Variants of a minibinder against bacterial biotin carboxyl carrier protein

The target was the biotin carboxyl carrier protein of bacterial acetyl-CoA carboxylase, which carries biotin between the enzyme's active sites. The binding site combined the target's N-terminal helix and neighbouring strand with strands and loops in its C-terminal region.

Target sequence: MDIKEIRQLIKIVETSNINEFEIEEKDKRIKITKQSEGTVTVAQAPVMAAPAPAAAPVPAATPAPAPAESAPAAKPKSDKLVEVRSPMVGTFYRAPAPDADPYTEVGKSVKSGDVLCIVEAMKLMNEIESEVSGKVVDILVENAQPVEYNQVLFVIEKE

The binder was an 81-residue minibinder that met this site with three helices and a loop.

Starting sequence: SHYEKNAIIILFLKIFIATFRAYRKSPSLFSKKAAKQLYKLARRYRKKVLKKALENEEIEEAFMEFNEDYRLFKKEYKKNN

Modelled complex:
Amino acid sequence: MDIKEIRQLIKIVETSNINEFEIEEKDKRIKITKQSEGTVTVAQAPVMAAPAPAAAPVPAATPAPAPAESAPAAKPKSDKLVEVRSPMVGTFYRAPAPDADPYTEVGKSVKSGDVLCIVEAMKLMNEIESEVSGKVVDILVENAQPVEYNQVLFVIEKE
Amino acid sequence: SHYEKNAIIILFLKIFIATFRAYRKSPSLFSKKAAKQLYKLARRYRKKVLKKALENEEIEEAFMEFNEDYRLFKKEYKKNN
């Protein structure tokens, strides 16, 4: 986590006209008041022990032996084509619910920040947003199919 | 330390949540520039935290709440911008 991001968020709060907001977490409360000057009071019970991070971190020894480089997409090397990759292992869904319309389809235009799909793992349903505005050129995964970390899900032609 | 970094992540998620709720309650309290920066910062932070949320249950809980309020914030932001 970057201290620059913390300063940016605090600056946003400082430059807004909100006078007070409140954060509550379990048995702790943080209240920020800007009426006369912003005052931040943090009372925190440290409840954590850092478990040893078994740093078996480098299983990346097998960088996908299926480099199926099924990036059949051609290496168009086009500056306009952007691949949207899954940030996690999970199950790919094209719609927010089984009976809902898909978020997008091939040929449809999307704007930066639009939701393209969901990748679900464990308790977390992660909405995948487009990083760019453009047109969906291809969808490389079928609904309800498993996806791997970094697997290409969509190809978008950037505007 | 590792423990301090996780607690800071959760705190930052909570600050985002409170800020999103303040925006939805009274969008006019935010300039267009401030709202745009909040949106950009929230999007970037959401991506950074995902891996930590998958690894830590307390971060996961805060991140799920963050995502819900982020979705509502995004809807309101697009209406006003």
């Amino acid at each position: 986590m970057d201290i620059k991001e913390i300063r940016q968020l605090i600056k946003i709060v400082e430059t807004s006209n909100i006078n007070e907001f409140e954060i509550e977490e379990k048995d702790k409360r943080i209240k920020i008041t800007k009426q006369s000057e912003g005052t931040v009071t943090v009372a925190q019970a440290p409840v954590m022990a850092a478990p040893a991070p078994a740093a078996a971190p480098v299983p990346a020894a097998t960088p996908a032996p299926a480099p199926a480089e099924s990036a059949p997409a051609a290496k168009p090397k086009s500056d306009k084509l952007v691949e949207v990759r899954s940030p996690m292992v999970g199950t790919f869904y094209r719609a927010p619910a089984p009976d809902a319309d898909p978020y997008t389809e091939v040929g449809k235009s999307v704007k930066s920040g639009d939701v393209l799909c969901i990748v679900e793992a464990m308790k977390l349903m992660n909405e995948i947003e487009s990083e760019v505005s453009g047109k969906v050129v291809d969808i490389l995964v079928e609904n309800a199919q498993p996806v791997e970390y970094n697997q290409v899900l969509f190809v978008i032609e950037k505007e | 330390s590792h423990y301090e970094k996780n607690a800071i992540i959760i705190l930052f998620l909570k600050i985002f949540i409170a800020t999103f709720r303040a925006y939805r309650k009274s969008p006019s309290l935010f300039s267009k520039k401030a709202a745009k920066q909040l949106y950009k910062l929230a999007r970037r932070y959401r991506k950074k935290v995902l891996k930590k949320a998958l690894e830590n249950e307390e971060i996961e809980e805060a991140f799920m709440e963050f995502n819900e309020d982020y979705r509502l914030f995004k809807k309101e932001y697009k209406k006003n911008n």

All structures and outcomes were computed, so statements about binding describe the quality of a predicted interface and were never checked by experiment. Each round applied one or two mutations to the best design so far.

Round 1 changed binder Glu60 to Arg in helix 3, which was predicted to make the binder stick to the target more tightly. The glutamate had only grazed target Lys123 and Leu124, whereas the arginine packed against target Met122. Its longer side chain probably reached this nonpolar patch more easily, although binder Leu54 lost its packing against target Leu124. Arg60 was carried forward.

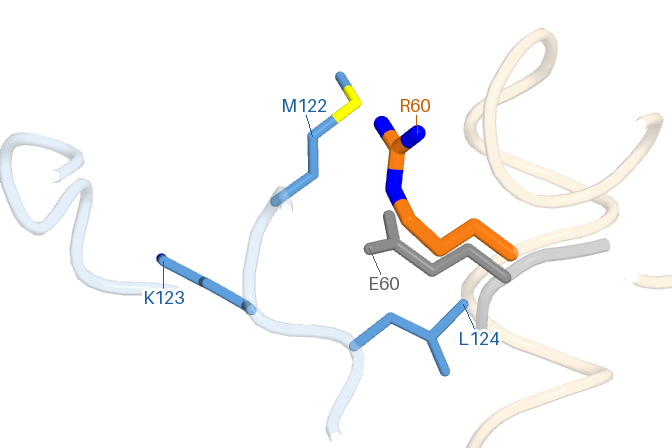
Binder Glu60 to Arg, with the old side chain in gray, the new one in orange, and target Met122, Lys123 and Leu124 in blue. Each close-up shows one of several predicted models, with close polar atoms joined by dashes; the description keeps to bonds found in a majority of the models.

Round 2 combined Tyr39 to Asn and Leu41 to Phe in helix 2. Against the best design so far, the pair gave a far poorer predicted binder. Binder Tyr39 had brushed target Ser112 and Gly113, while binder Leu41 had rested on target Glu5, Gln8 and Leu9. The variant could not be placed reliably on the target and was dropped. A rigid ring may have crowded the target helix, but either mutation could have been responsible.

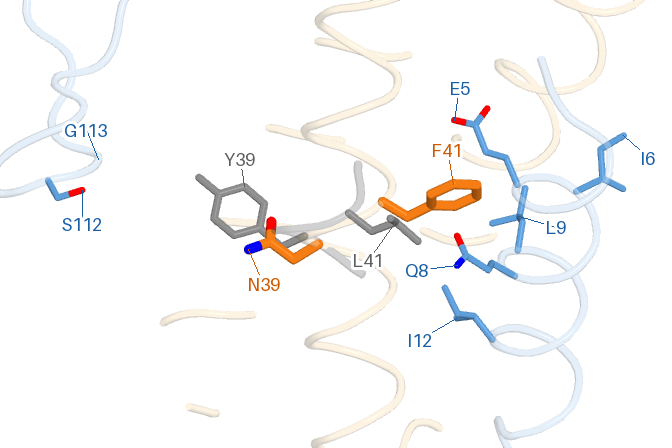
Binder Leu41 to Phe and Tyr39 to Asn, with target Glu5, Gln8, Leu9, Ser112 and Gly113.

In round 3, with binder Arg44 changed to Val and Lys78 to Ile, the design was expected to bind about equally well. Arg44 in helix 2 had formed a salt bridge with target Glu5, and Lys78 in helix 3 another with target Asp114. Neither replacement kept a steady contact, suggesting that these bridges contributed little, as is common for charge pairs exposed to water. The mutations were not kept.

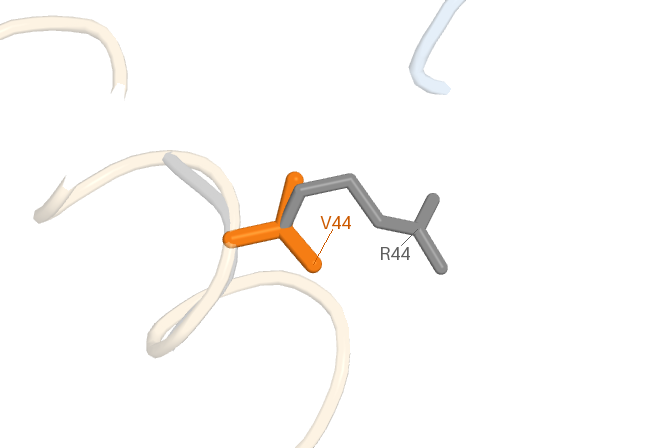
Binder Arg44 to Val, with the old binder laid onto the new pose and no target residue near enough to draw.

Round 4 changed Thr19 to Phe in helix 1, and the modelled binder stuck much as before. The threonine had scarcely reached target Leu9, Val13 and Phe21, and the ring packed against them. Binder Ser28 gained a hydrogen bond to target Asn17, and binder Ser31 and Ala34 engaged target Thr15. However, binder Ile15 lost its packing against target Leu9, as did binder Leu29 against target Asn17 and Ile18. Gains and losses may have cancelled, and Thr19 stayed.

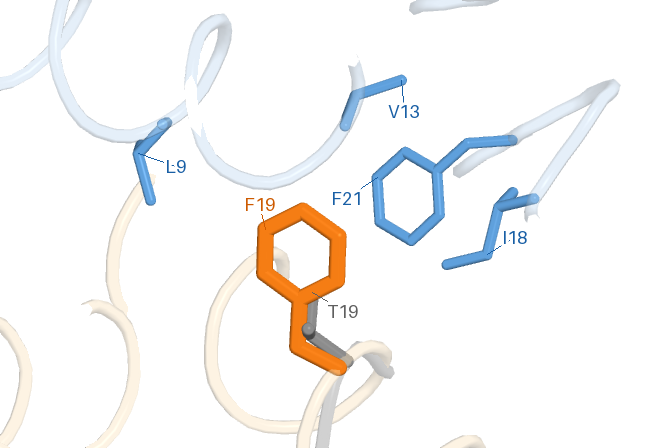
Binder Thr19 to Phe, with the old binder laid onto the new pose, beside target Leu9, Val13, Ile18 and Phe21.

Round 5 paired Ile15 to Val in helix 1 with Phe63 to Leu in helix 3, and was predicted to leave a much poorer binder than the best design so far. Binder Ile15 had touched target Leu9 and Phe21, but valine reached only Leu9. Binder Leu63 still met target Leu124, as the phenylalanine had, and binder Lys74 gained a salt bridge with target Glu127. Both mutations removed hydrophobic bulk, which plausibly loosened the fit, though their effects were not separated. Both were discarded.

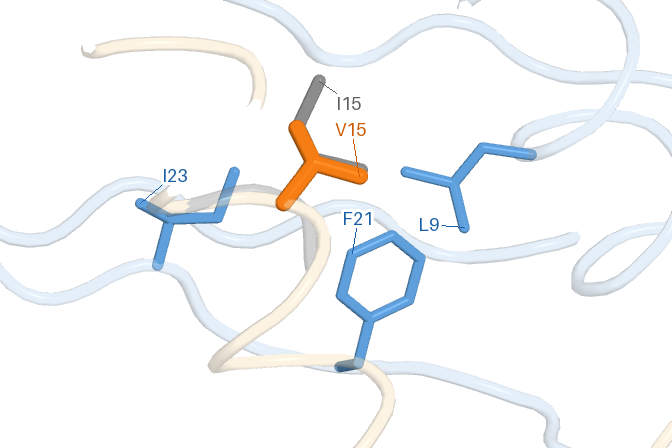
Binder Ile15 to Val, with target Leu9, Phe21 and Ile23.

When round 6 changed binder Phe16 to Met and Lys78 to Arg, the design was expected to bind better. Met16 in helix 1 lay against target Leu9, as the ring had. Arg78 kept the salt bridge with target Asp114 and added a hydrogen bond to the backbone of target Ser112, a combination suited to arginine's broad guanidinium group. Binder Arg44 gained a hydrogen bond to target Gln8, and binder Tyr45 moved from target Met1 to Glu5. Neither mutation could be credited alone, and both were carried forward.

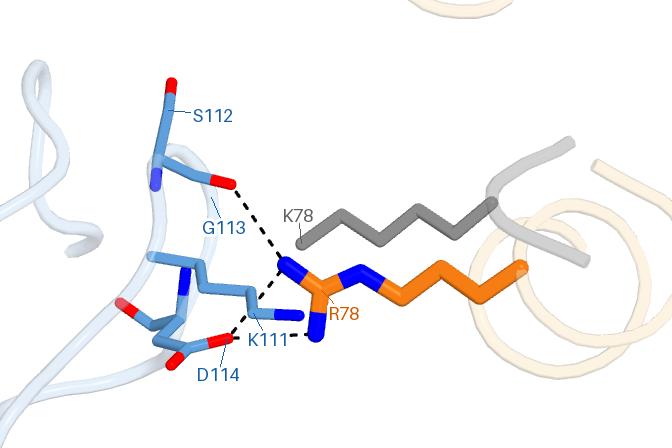
Binder Lys78 to Arg, with target Lys111, Ser112, Gly113 and Asp114.

Round 7 introduced Phe30 to Gly in the loop and Lys47 to Tyr in helix 2, which made the modelled binder stick far less tightly. Binder Phe30 had covered target Ser16 and Ile18, whereas glycine only skimmed target Asn17. At binder position 47, a salt bridge with target Glu131 gave way to packing against target Pro87 and a hydrogen bond to the backbone of target Glu129. Losing the loop's ring, the charge pair or both apparently outweighed the new contacts. The pair was rejected.

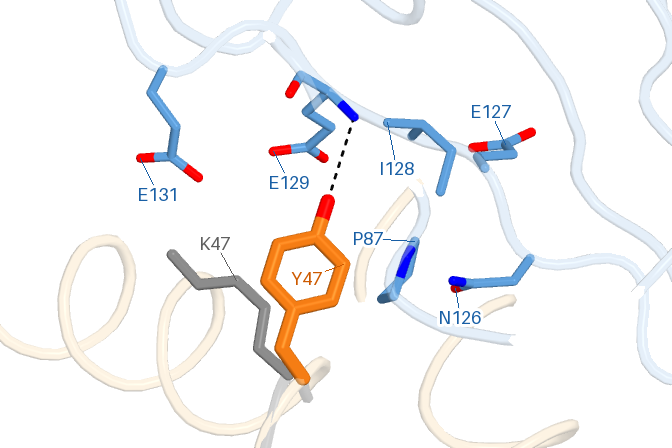
Binder Lys47 to Tyr, with target Pro87, Glu129 and Glu131.

Round 8 changed Arg44 to Lys and Tyr45 to Ile in helix 2, giving a better predicted binder than the best design so far. Binder position 44 traded a hydrogen bond to target Gln8 for packing and a salt bridge with target Glu5. Binder Ile45 lay against that same glutamate, as the tyrosine had, and binder Ile9 gained contact with target Met1. The smaller pair may have fitted the start of the target helix more closely. Both mutations were adopted, with their separate contributions unknown.

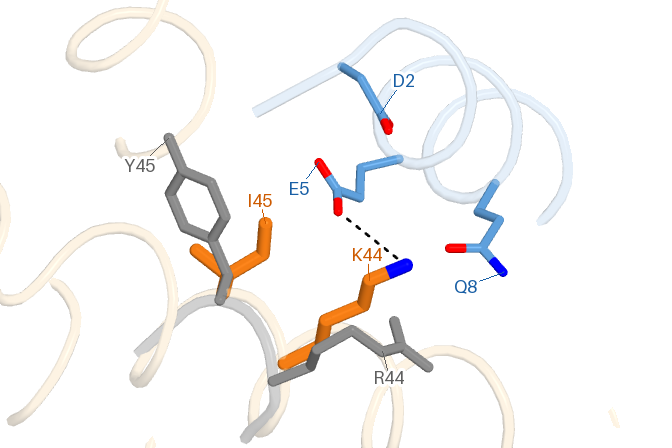
Binder Arg44 to Lys and Tyr45 to Ile, with target Asp2, Glu5 and Gln8.

With Arg43 to Ala and Ala53 to Asp made in helix 2 in round 9, the binder was expected to bind far worse. Binder Arg43 had formed salt bridges with target Glu129 and Glu131, and hydrogen bonds to target Ser112 and the backbone of Ser130. Alanine could supply none of these, while the aspartate put a charge at a position that had grazed the nonpolar target Leu124. Either might explain why no dependable binding arrangement emerged. Neither was kept.

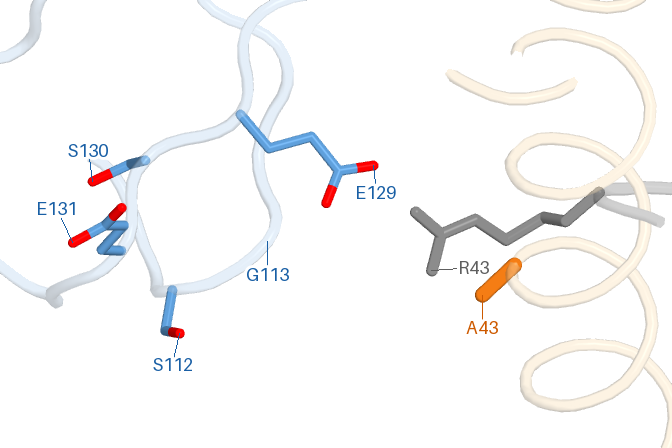
Binder Arg43 to Ala, with target Ser112, Glu129, Ser130 and Glu131.

Round 10 changed binder Arg60 to Val. Put simply, the binder was predicted to stick much less tightly. The arginine had stretched across target Met122 and Leu124, but valine made no lasting contact, and binder Arg46 lost its salt bridge with target Glu129. Since both glutamate and valine fared worse than arginine, this position seemed to need reach, and perhaps positive charge. Arg60 was retained.

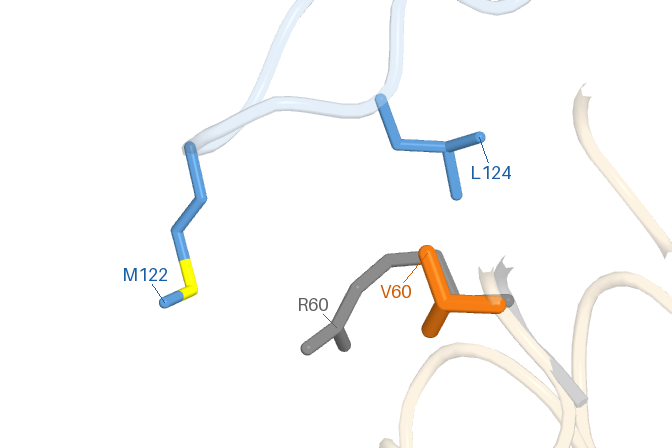
Binder Arg60 to Val, with target Met122 and Leu124.

Round 11 combined Leu38 to Trp and Arg46 to His in helix 2, leaving a far poorer computed binder than the best design so far. Binder Leu38 had sat against target Ile12. Binder Arg46 had made hydrogen bonds to target Asn126 and the backbone of Glu127, plus a salt bridge with target Glu129. The variant had no trustworthy placement and was set aside. Tryptophan may have been too large, or histidine too short and too weakly charged.

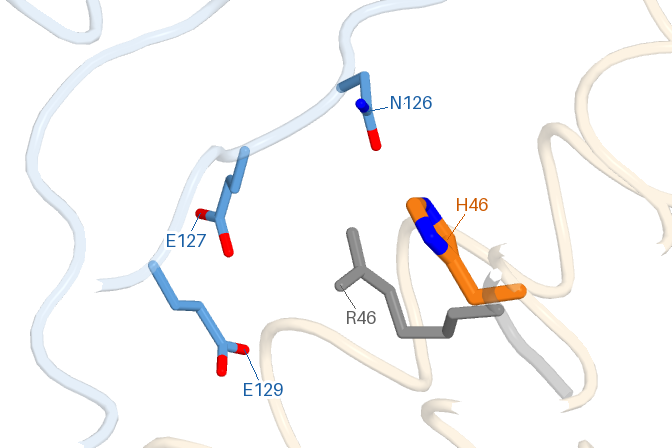
Binder Arg46 to His, with target Asn126, Glu127 and Glu129.

Once binder Ile45 was changed to His in round 12, the design was expected to bind far worse. Histidine preserved the packing against target Glu5, added a hydrogen bond to it and reached target Met1. Elsewhere, binder Leu41 and Lys44 stopped packing against target Gln8 and Glu5, respectively, and binder Arg43 lost its salt bridge with target Glu131. The polar ring seemed to gain its contacts at the expense of neighbours along helix 2. Ile45 stayed.

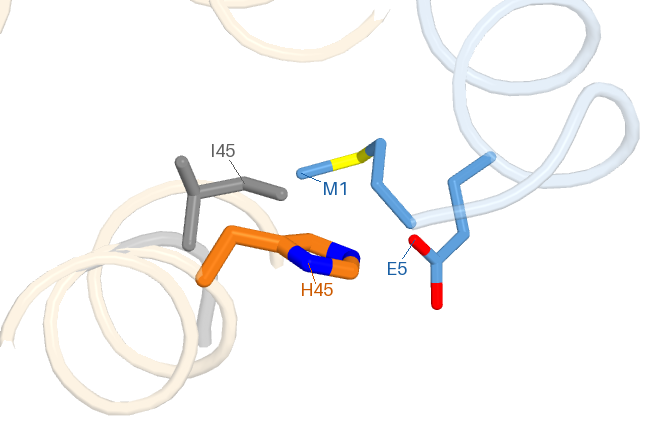
Binder Ile45 to His, with target Met1 and Glu5.

Round 13 changed Leu29 to Lys in the loop, and the binder was predicted to stick about as tightly as before. Both residues packed against target Asn17 and Ile18 and made a backbone-to-backbone hydrogen bond with that asparagine. Such a bond needs no particular side chain, and lysine's carbon stem could presumably stand in for leucine. The mutation was not adopted.

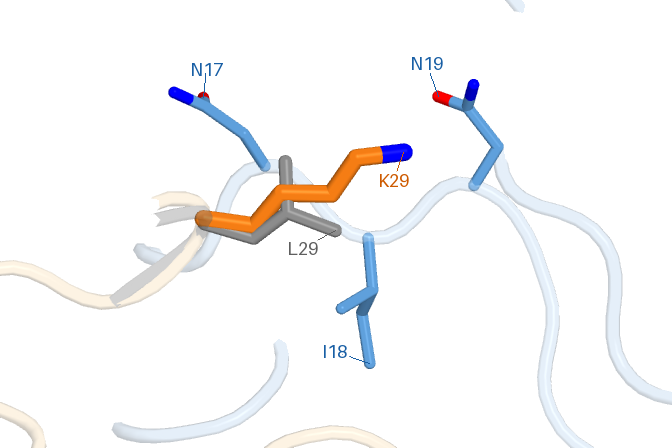
Binder Leu29 to Lys, with target Asn17, Ile18 and Asn19.

Round 14 changed binder Lys44 to Tyr, which left predicted binding essentially unchanged from the best design so far. Tyrosine still packed against target Glu5 and replaced the salt bridge with a hydrogen bond, while binder Lys14 lost its packing against target Ile23. Together with the earlier valine variant, this suggested that position 44 did not require a charge. Lys44 remained.

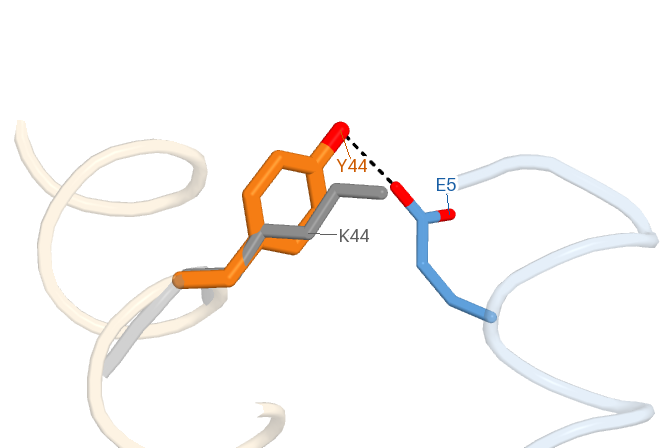
Binder Lys44 to Tyr, with target Glu5.

When round 15 changed Lys14 to Arg in helix 1 and Val49 to Thr in helix 2, the binder was expected to bind about equally well. Binder Lys14 had packed against target Ile23, whereas arginine only brushed target Ile23 and Glu24. Binder Val49 had no consistent contact, and threonine scarcely reached target Met1. Both positions appeared peripheral, and neither mutation was kept.

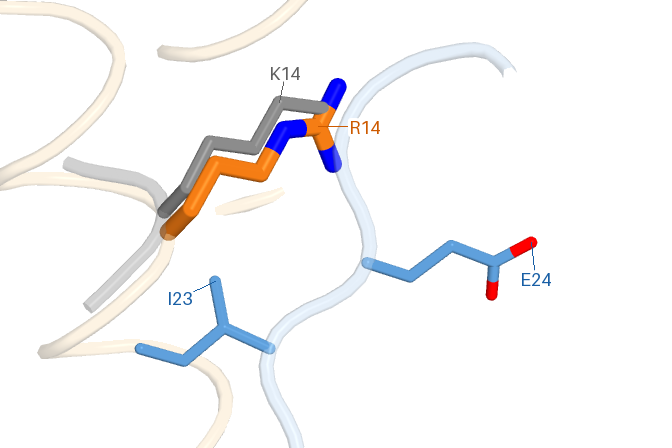
Binder Lys14 to Arg, with target Ile23 and Glu24.

Round 16 introduced Phe12 to Gln in helix 1 and Arg71 to His in helix 3, making the modelled binder stick far less tightly. Binder Phe12 had nestled among target Met1, Glu5, Ile6 and Leu9, but glutamine offered only a hydrogen bond to Glu5. Target Glu127, which binder Arg71 had hardly touched, gained hydrogen bonds with binder His71 and Asn67 and a salt bridge with binder Arg46. These polar gains probably could not offset the lost aromatic packing, although neither mutation was tested alone. Both were dropped.

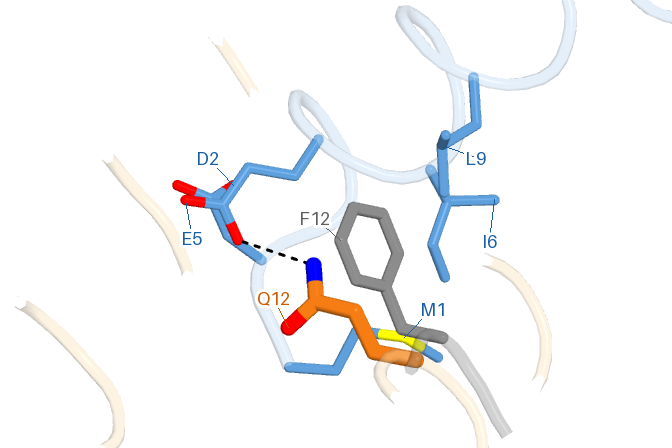
Binder Phe12 to Gln, with target Met1, Glu5, Ile6 and Leu9.

Round 17 paired binder Arg43 to Glu with Arg78 to Lys, giving a far poorer predicted binder than the best design so far. Arg43 had engaged target Ser112, Glu129, Ser130 and Glu131, and Arg78 had held target Ser112 and Asp114. The variant could not be positioned with confidence and was rejected. Because earlier designs had accommodated Lys78, repulsion between binder Glu43 and the target glutamates was the likelier cause.

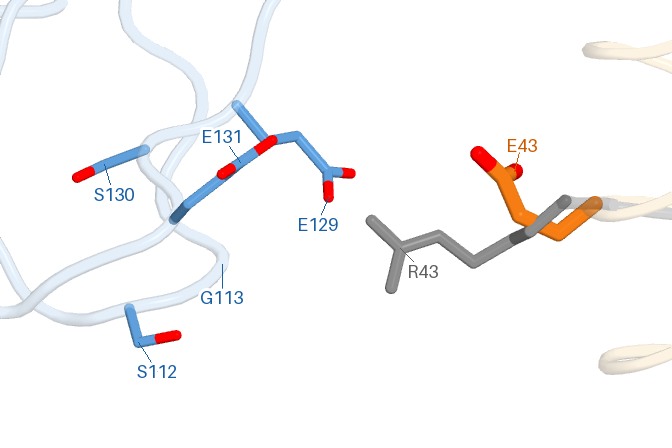
Binder Arg43 to Glu, with target Ser112, Glu129, Ser130 and Glu131.

The best design overall came from round 8 and carried Phe16 to Met, Arg44 to Lys, Tyr45 to Ile, Glu60 to Arg and Lys78 to Arg. It was predicted to bind far better than the starting design, with a confidently modelled interface.

Final sequence: SHYEKNAIIILFLKIMIATFRAYRKSPSLFSKKAAKQLYKLARKIRKKVLKKALENEEIREAFMEFNEDYRLFKKEYRKNN

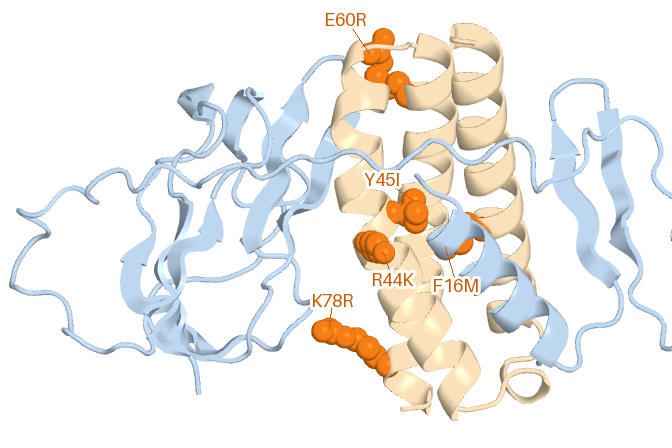
The whole final complex, with the target in pale blue, the binder in pale orange and the side chains that differ from the start as orange spheres.

Against the target's N-terminal region, the predictions favored well-fitted hydrophobic side chains, supplied by binder Phe12, Ile15, Met16, Phe30, Leu38, Leu41 and Ile45. Against the acidic surface around target Asp114, Glu129 and Glu131, they favored long, positively charged hydrogen-bond donors, notably binder Arg43 and Arg46, accompanied by Lys47, Lys74 and Arg78. The patch at target Met122 and Leu124 was best served by the reach of binder Arg60, with Phe63 alongside. Binder positions 14, 19, 29, 44 and 49 tolerated the substitutions tried.

The clearest things to avoid, according to the predictions, were a short side chain at binder position 60 and histidine at 45, each tested alone. Paired mutations also argued, less directly, against trimming hydrophobic residues at 12, 15, 30 and 63, enlarging those at 38 and 41, and removing positive charge at 43, 46 and 47. Throughout, the predictions favored designs that preserved both the hydrophobic face and the central charged network.